# Designing a minibinder for a Microbispora STAS domain

The target is a STAS domain-containing protein from Microbispora.

Target sequence: MRIQITSAEPALTVALGGDLDRAGVPEFRAFLSRTLAAHPPGPVRVDLSEVGFMDCAGSRSLLWADARVREWGGTATFARPSPPVLRLLRLLGLDRTLLLCGGDVATPTPVPTAVPTTGPAAAGREVRPGRD

Starting binder: QPKLSEEELREILRRVFRENGLEDLAEIAARNLGEQFADAESDEELYKRFKEVAKMLGGDDPERPSLAASFKKAVRRERRRR

Here is the predicted structure of the unmutated complex.
């Protein structure tokens, strides 16, 4: 099943669905890179609840995403992994490396509720207003 | 034959992951699997457990050797160093 990706605010949420595998990883990487470039650094929630299958390439892409978000200046959480995804993450020890979080009664909507105009030039740097 | 220690298993696993193009996972997975495999009572049990790991990783990249075969070879290599 083809990977599906949406995003939402107020925390930057990237929701993945379908298969996170060798075929889907390039689209995920490209989407995340574009999304980070368009937003100021901050928390990023990667929602895995609709990922039905994940393989080694998928697991590596989550590790890559964690590093990329950190390099951008934010912190990634990986939310609601399905049972097969969680089993693979635990097998590899990634459940102890990645910030996983469990159930959330709210389902992210495919339509972002507050997609900002681009703003703030967070590409690379910065900075909440008034924080630095 | 004596059990491989957690440290020996971690070292074997780290090498297997690195040699098969999974360097980004190597330290994390080797630590976790070394800990989980430390109670195996025979090399045959290790091979069986790692075969399931390799299967869960979604099969082999056609451009690299089987992870399960690499692990078995690495265990045999470690046994020869005695």
């Amino acid at each position: 099943m083809r990977i599906q990706i949406t995003s939402a605010e107020p925390a930057l949420t990237v929701a993945l669905g379908g298969d996170l595998d060798r075929a889907g990883v390039p689209e995920f990487r490209a989407f995340l890179s574009r999304t980070l470039a368009a937003h100021p650094p901050g928390p990023v929630r990667v929602d895995l609840s609709e990922v039905g299958f994940m393989d080694c390439a998928g697991s590596r892409s989550l590790l890559w995403a964690d590093a990329r978000v950190r390099e951008w200046g934010g912190t990634a959480t990986f939310a609601r992994p399905s049972p097969p995804v969680l089993r693979l993450l635990r097998l590899l020890g990634l459940d102890r490396t990645l910030l996983l979080c469990g159930g959330d009664v709210a389902t992210p909507t495919p339509v972002p509720t507050a997609v900002p105009t681009t703003g703030p030039a967070a590409a690379g740097r910065e900075v909440r207003p008034g924080r630095d | 034959q004596p059990k491989l220690s957690e440290e020996e298993l971690r070292e074997i696993l780290r090498r297997v992951f690195r040699e098969n193009g999974l360097e980004d996972l190597a330290e994390i997975a080797a630590r976790n699997l070394g800990e989980q495999f430390a109670d195996a009572e025979s090399d045959e049990e290790l091979y069986k457990r790692f075969k399931e790991v390799a299967k869960m990783l979604g099969g082999d990249d056609p451009e690299r050797p089987s992870l399960a075969a690499s692990f078995k070879k690495a265990v045999r290599r470690e046994r020869r160093r005695r």

The structures and binding effects described here are plausible, but all are computed predictions, not measurements.

## Around the binder's second helix

Trial 1. Is Asp24Gln/Ile28Phe predicted to enhance binding, harm it or leave it unchanged?

Result: Predicted binding suffers greatly, so the starting binder remains the working design. Both positions lie in helix 2, where Asp24 forms a salt bridge with target Arg60 and Ile28 rests against target Leu63, Gly93, Leu94 and Thr97. The variant has no reliable pose; lost charge and added bulk are both possible causes.

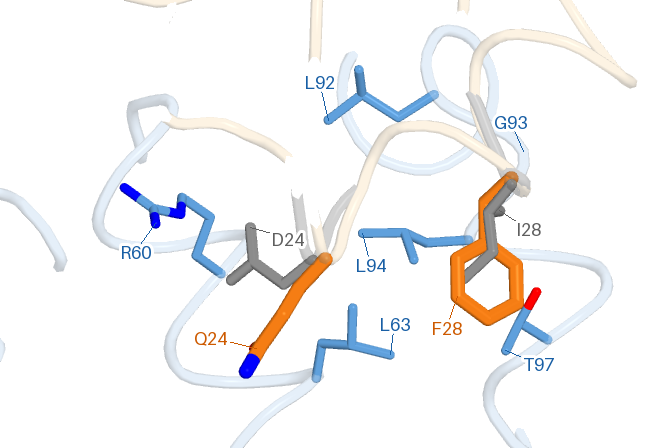
Ile28Phe/Asp24Gln laid onto the earlier pose near target Arg60, Leu63 and Leu94, with old side chains gray, new ones orange and target residues blue. The close-ups each come from a single predicted structure, whose polar contacts are dashed; the text follows the consensus of the predictions, so the two can differ.

Trial 2. Does Leu25Gln/Ile28Leu gain or lose affinity relative to the working design?

Result: It loses a great deal of predicted affinity and cannot be placed with confidence. Leu25, also in helix 2, lies against target Arg60 and Leu94. A polar glutamine probably suits that greasy spot poorly, though the altered branching at 28 may contribute.

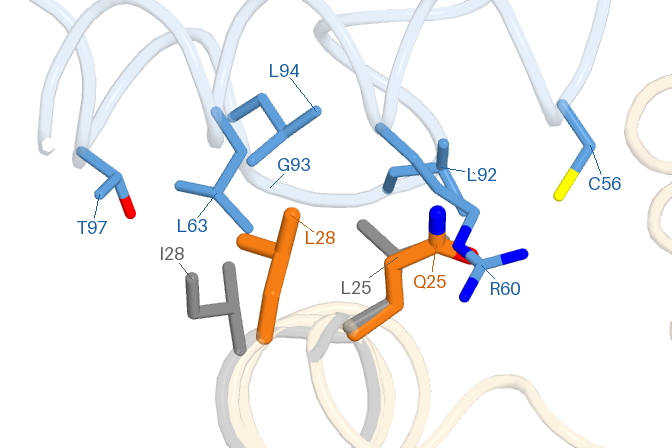
Ile28Leu/Leu25Gln laid onto the earlier pose near target Arg60, Leu63 and Leu94.

Trial 3. Is Leu22Trp/Asn32Tyr bad news for binding?

Result: Yes, predicted binding falls steeply, and no dependable pose emerges. Leu22, in the loop before helix 2, contacts target Cys56 and Arg60. Asn32, within the helix, hydrogen-bonds to target Arg96 and the backbone of Arg90 and Leu91. Large aromatic rings may not fit these sites.

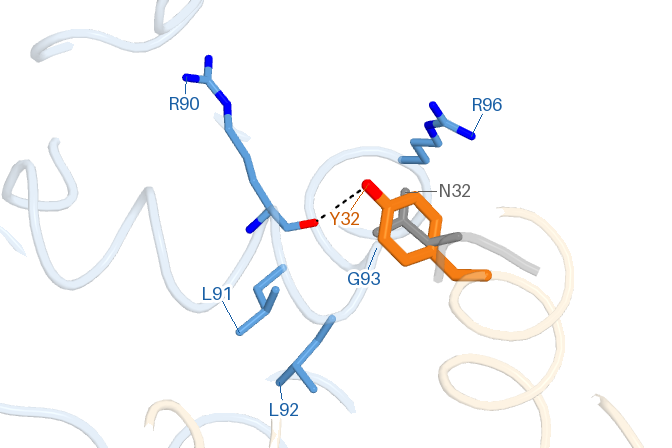
Asn32Tyr beside target Arg90, Leu91 and Arg96.

Trial 4. Is Gln36Ile/Gly58Ala a neutral change?

Result: No, it is predicted to be strongly detrimental. In helix 2, Gln36 grazes target Arg90 and Leu91, and isoleucine grazes only Leu91. In helix 3, Gly58 skims target Asp55, and alanine adds a faint contact with Phe53. Binder Gly21 loses its backbone hydrogen bond to target Arg60, but these small differences hardly explain so large a drop.

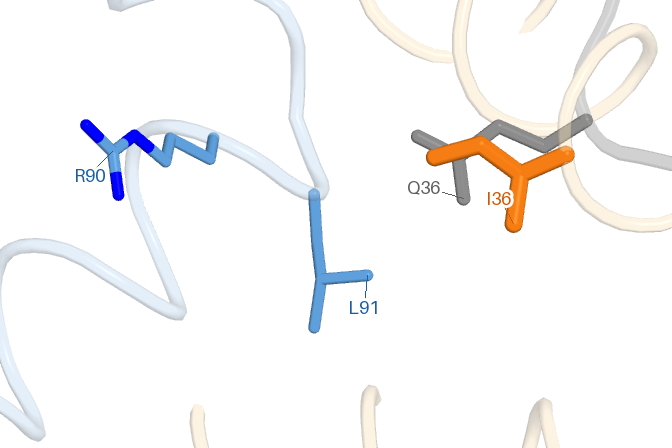
Gln36Ile beside target Arg90 and Leu91.

Trial 5. Which label fits Asp24Glu/Ile28Met: beneficial, detrimental or neutral?

Result: Detrimental, by a wide predicted margin. Glu24 keeps the salt bridge to target Arg60. Met28 still reaches target Leu63, Leu94 and Thr97 but not Gly93, and binder Leu22 slips off Arg60. Preserving charge and hydrophobicity seems insufficient, perhaps because longer, more flexible side chains fit less snugly.

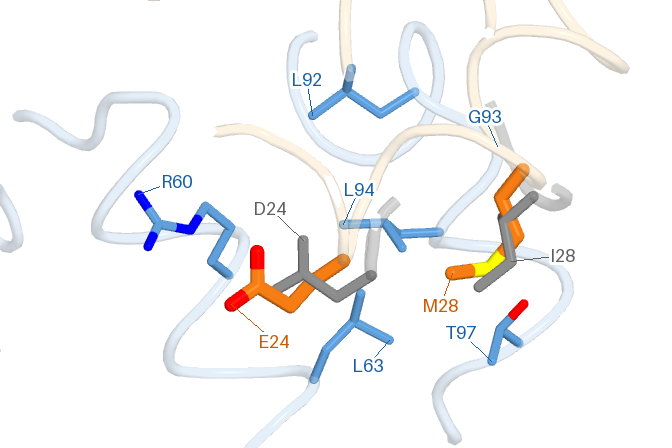
Ile28Met/Asp24Glu near target Arg60, Leu63, Gly93 and Leu94.

Trial 6. If built, would Glu19Ala/Ile28Pro beat the working design?

Result: Most likely, yes. Predicted binding improves, and both mutations enter the working design. Position 19, in helix 1, has no lasting target contact either way. Pro28 touches only target Gly93 and Leu94, and binder Asn32 leaves target Leu92. However, binder Ala29 gains a backbone-to-backbone hydrogen bond with Leu92, and binder Asp24 reaches target Leu63. The compact, rigid proline may let helix 2 settle closer, even though this brings binder Arg31 near the like-charged target Arg96. An effect of Ala19 cannot be excluded.

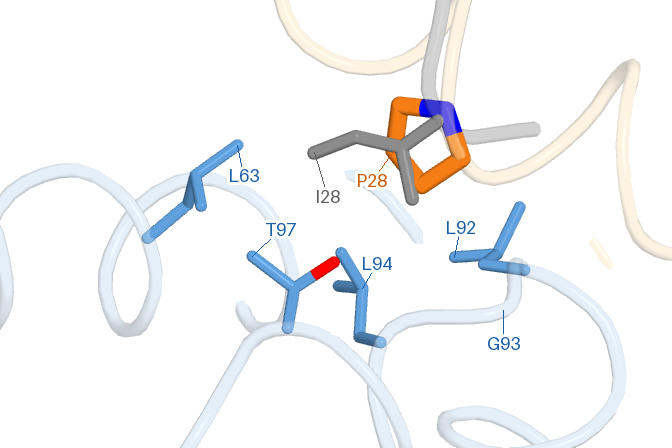
Ile28Pro near target Leu92, Gly93 and Leu94.

Trial 7. How should Leu25Gln/Leu33Phe be classed: enhancing, neutral or detrimental?

Result: Severely detrimental in the prediction, with no trustworthy pose. Leu25 now contacts target Arg60, Leu92 and Leu94, while Leu33, further along helix 2, meets target Leu91. This repeat failure with Gln25 suggests a need for a nonpolar side chain there, although Phe33 could also crowd the interface.

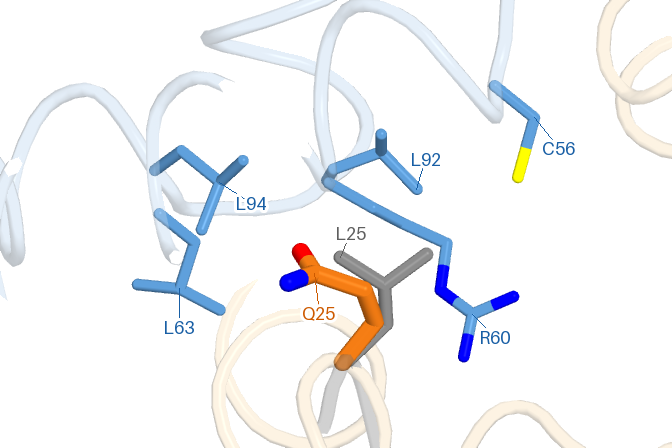
Leu25Gln laid onto the earlier pose near target Arg60, Leu92 and Leu94.

## The flanks near target Arg22, Arg60 and Arg96

Trial 8. Would Gly58Phe/Ser66Ala lose or gain affinity?

Result: It gains predicted affinity, and both mutations are carried forward. Gly58 has no consistent contact in the working design, whereas phenylalanine leans on target Cys56. Position 66, in helix 4, stays off the target. Binder Met56 picks up contact with target Leu88, and binder Glu63 forms a salt bridge with target Arg22. The ring plausibly extends the nonpolar interface, while alanine may steady helix 4; their shares cannot be separated.

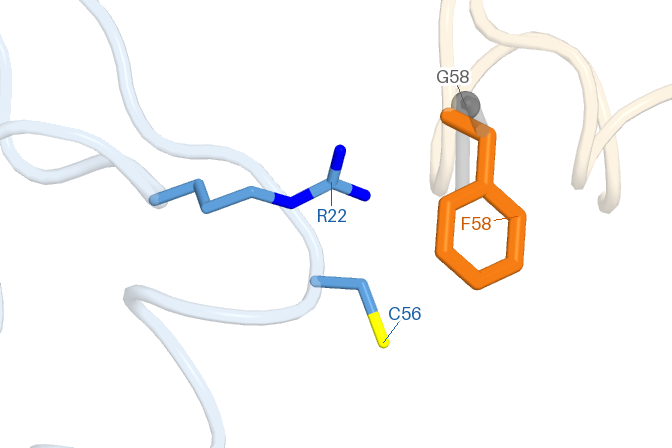
Gly58Phe near target Cys56 and Arg22.

Trial 9. Does Asp24Trp/Glu35Trp spell trouble for binding?

Result: Yes, the predicted loss is large. These helix 2 acids form salt bridges with target Arg60 and Arg96, respectively, and both bridges disappear. Trp24 spreads over target Cys56, Ser59, Arg60 and Leu63, while Trp35 finds no stable partner. The binder shifts, separating its Phe17, Gly21 and Leu22 from target Leu92, Arg60 and Cys56, respectively. The new bulk seems to displace more useful contacts than it supplies.

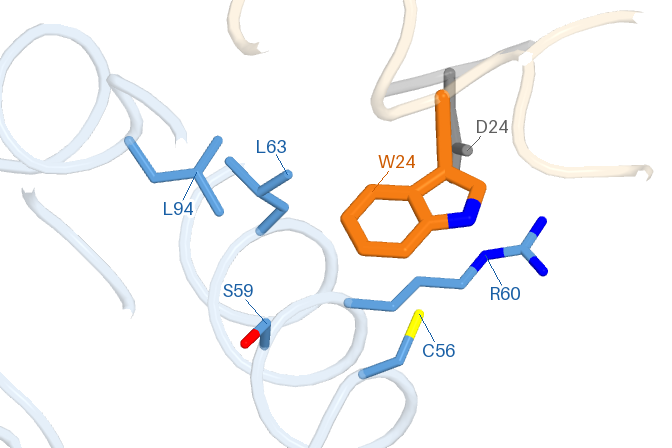
Asp24Trp near target Cys56, Ser59, Arg60 and Leu63, with the old binder laid onto the new pose.

Trial 10. As far as binding goes, is Glu35Gln/Glu63Leu neutral?

Result: No, predicted binding weakens. Gln35 only brushes target Arg96, and leucine at binder position 63, in helix 4, loses touch with target Arg22. Neither can form a salt bridge, the likely reason for the decline.

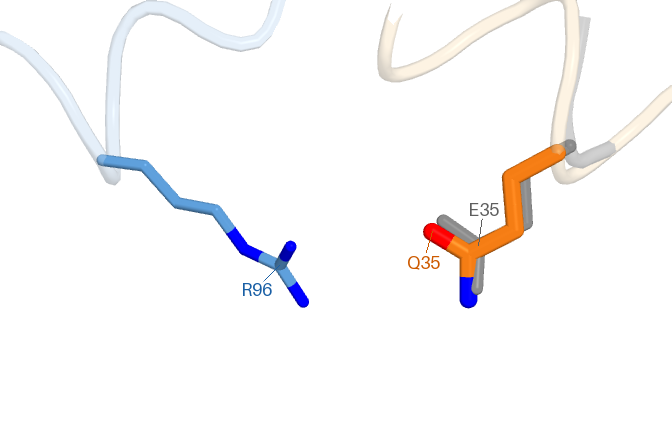
Glu35Gln beside target Arg96.

Trial 11. Is Phe17Ile/Glu35Ser best called beneficial, detrimental or neutral?

Result: Detrimental, with a heavy predicted cost. Phe17 reaches from helix 1 to target Leu92, a contact the smaller isoleucine does not sustain. Ser35 gives up target Arg96, and the bridge from binder Glu63 to target Arg22 also goes. The nonpolar and charged losses may add up.

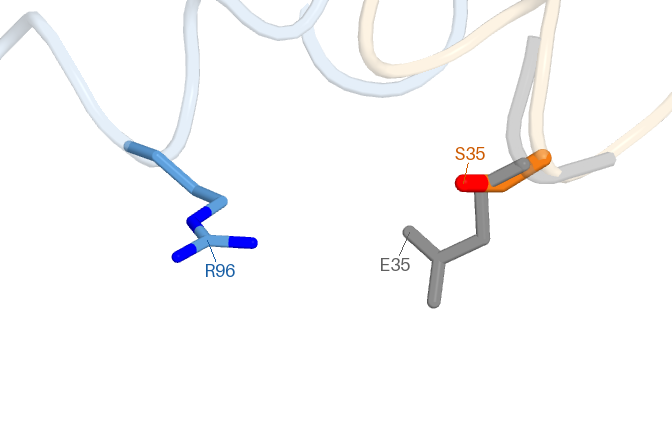
Glu35Ser beside target Arg96.

Trial 12. Would a binder carrying Gln36Arg/Lys73Arg outdo the working design?

Result: Probably not; they are predicted to be about even, and the working design stays. Gln36 has no persistent contact here, and arginine merely grazes target Leu91. Position 73, in helix 4, remains clear of the target. Binder Phe17 loses target Leu92 without evident cost, so that contact may be dispensable.

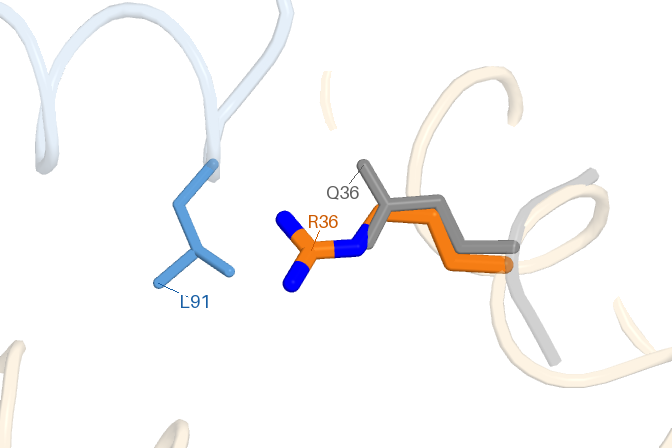
Gln36Arg beside target Leu91.

Trial 13. Is the effect of Leu25Trp/Glu35Trp enhancing, neutral or detrimental?

Result: Predicted to be very detrimental. Trp25 keeps leucine's partners and adds target Leu63, while Trp35 abandons target Arg96. The pose moves: binder Pro28 gains target Leu92, but Phe17 loses it, and binder Leu22 and Asp24 no longer lie snugly against target Arg60. Position 25 may have too little room for tryptophan.

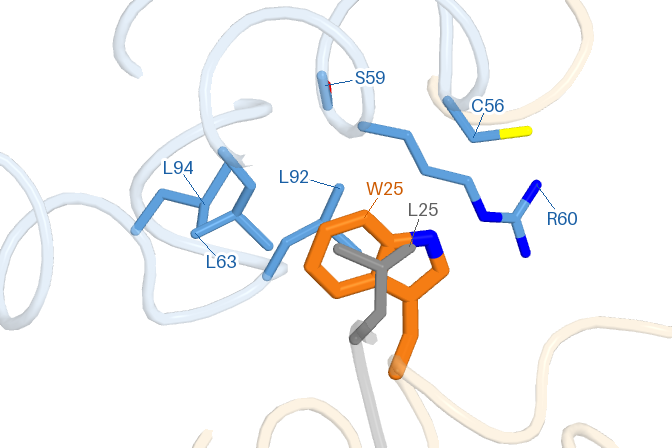
Leu25Trp among target Arg60, Leu63, Leu92 and Leu94.

Trial 14. Does affinity rise or fall with Arg31Asp/Glu35Gln?

Result: Neither; predicted affinity is about the same, and the mutations are not kept. In helix 2, Arg31 lies against target Arg96 despite their like charges, and Glu35 pairs with that same arginine. The pose shifts, and neither replacement holds a contact. Relieving repulsion may offset the lost attraction. Since Gln35 is tolerated here, the decline in trial 10 may owe more to losing Glu63.

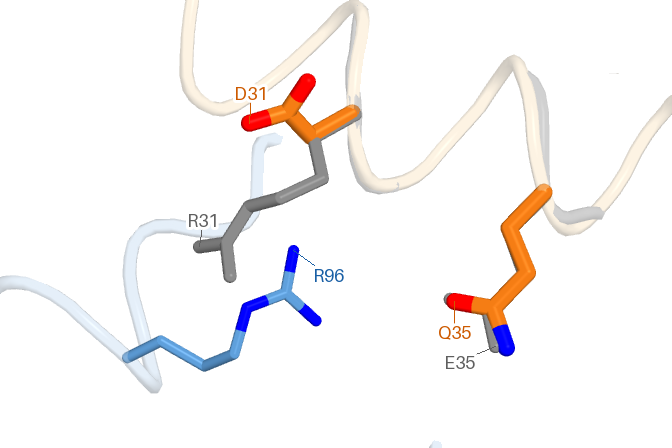
Glu35Gln/Arg31Asp near target Arg96, with the old binder laid onto the new pose.

## Along the target's Leu91 to Leu94 stretch

Trial 15. Is Asn32Ala/Asp61Pro bad for binding?

Result: Yes, predicted binding drops sharply. Asn32 hydrogen-bonds to the backbone of target Arg90 and Leu91 and sits against Gly93; alanine has no polar side chain and only skims that stretch. Asp61, in the loop after helix 3, forms a salt bridge with target Arg22, though it also lies near the like-charged target Asp55. Proline contacts neither. Either loss of polar bonding could be responsible.

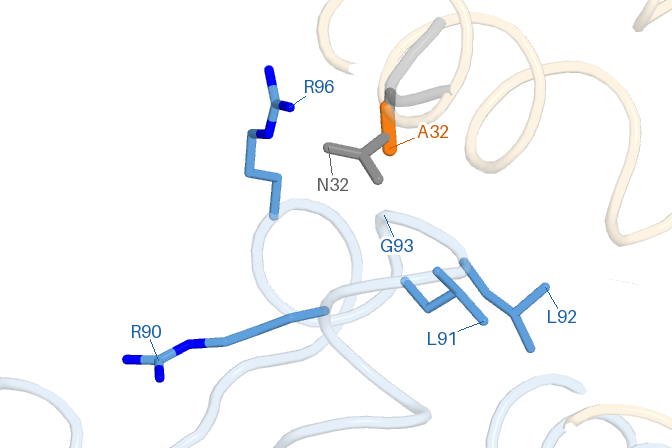
Asn32Ala beside target Arg90, Leu91, Leu92 and Gly93.

Trial 16. Does Pro28Gln/Glu63Tyr leave binding unchanged?

Result: No, it is predicted to be much worse. Gln28 still meets target Leu94, as proline does, but is polar and more flexible. Tyr63 forfeits the bridge to target Arg22. Both replacements of Glu63 thus accompany a decline, though neither is tested alone.

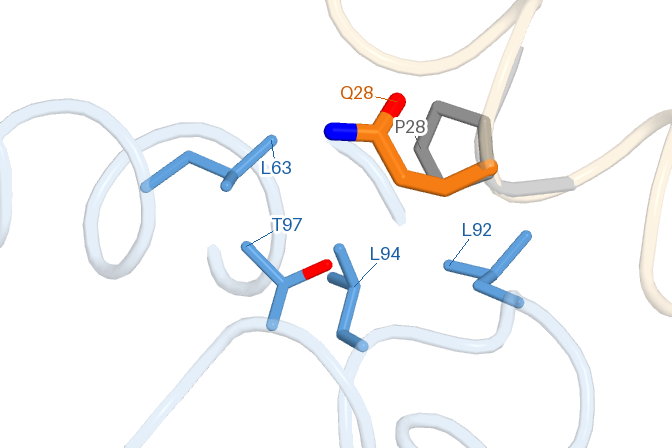
Pro28Gln near target Leu92 and Leu94, with the old binder laid onto the new pose.

Trial 17. Which describes Leu25Tyr/Val53Leu: beneficial, detrimental or neutral?

Result: Markedly detrimental in the model, which yields no convincing pose. Leu25 nestles among target Arg60, Leu92 and Leu94, and Val53, in helix 3, touches target Leu91. Both replacements are larger and may overfill a close-fitting surface.

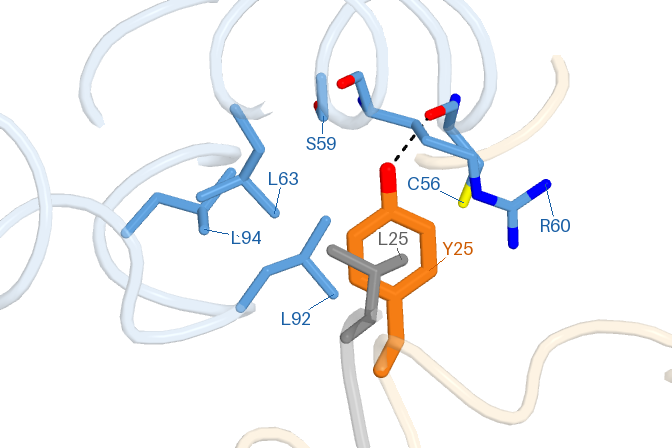
Leu25Tyr near target Arg60, Leu92 and Leu94.

Trial 18. Supposing Pro28Thr/Leu57Trp were made, would it surpass the working design?

Result: Probably not; it is predicted to fall far short, and its placement is uncertain. Leu57, in helix 3, lies against target Cys56 and Leu92 and shares a backbone hydrogen bond with Cys56. Tryptophan could disrupt that close approach, while threonine removes proline's rigid ring beside target Leu94.

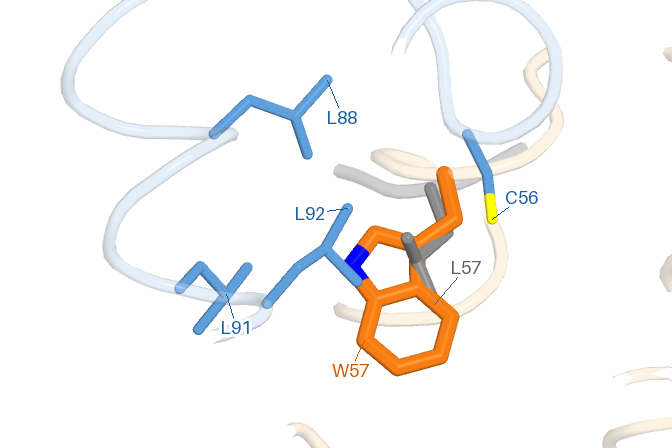
Leu57Trp near target Cys56, Leu88, Leu91 and Leu92.

Trial 19. Does Glu7Arg/Pro28Gly enhance binding, harm it or have no effect?

Result: It does great harm to predicted binding. Position 7, in helix 1, makes no regular contact with either side chain. Gly28 loses target Leu94 and only brushes Leu92 and Gly93. Binder Phe17 and Met56 also part from target Leu92 and Leu88, respectively. Smallness alone seems not to suffice at 28, although the charge reversal at 7 could matter too.

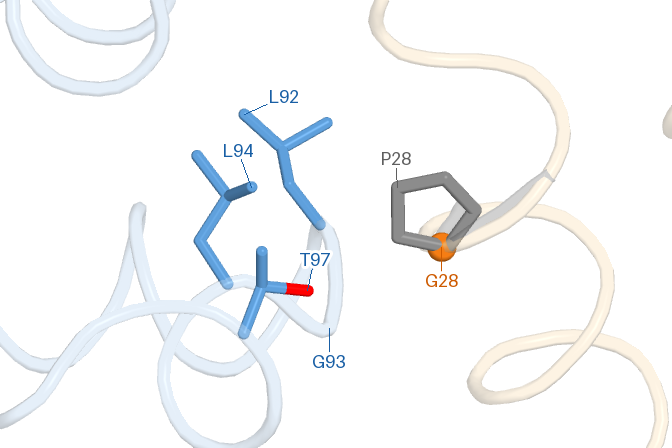
Pro28Gly near target Leu92, Gly93 and Leu94.

## The whole interface

The best design comes from trial 8 and carries Glu19Ala/Ile28Pro/Gly58Phe/Ser66Ala. It is predicted to bind far better than the starting binder, with a confidently modelled interface.

Final binder: QPKLSEEELREILRRVFRANGLEDLAEPAARNLGEQFADAESDEELYKRFKEVAKMLFGDDPERPALAASFKKAVRRERRRR

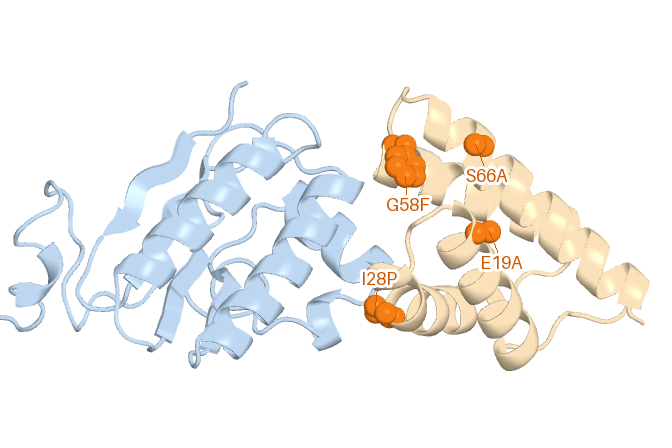
The final complex, with the target pale blue, the binder pale orange and side chains that differ from the start as orange spheres.

Because every trial pairs mutations, the preferences at individual positions are inferences. The predictions favor a close-fitting nonpolar face over target Cys56, Leu88, Leu91, Leu92 and Leu94. Binder Leu22, Leu25, Leu33, Val53, Met56 and Leu57 supply it with aliphatic side chains, joined by a compact, rigid proline at 28 and a phenylalanine at 58.

They also favor keeping the hydrogen bonds from binder Asn32 and the backbones of Gly21, Ala29 and Leu57. Around this core, acids answer the target's arginines: Asp24 for Arg60, and Asp61 and Glu63 for Arg22. The bridge from Glu35 to target Arg96 appears expendable when binder Arg31 is also replaced by aspartate.

The predictions disfavor large aromatics at binder positions 22, 24, 25, 32, 33 and 57, glutamine at 25, replacement of Pro28 or Asn32, and removal of the acids facing target Arg22 and Arg60.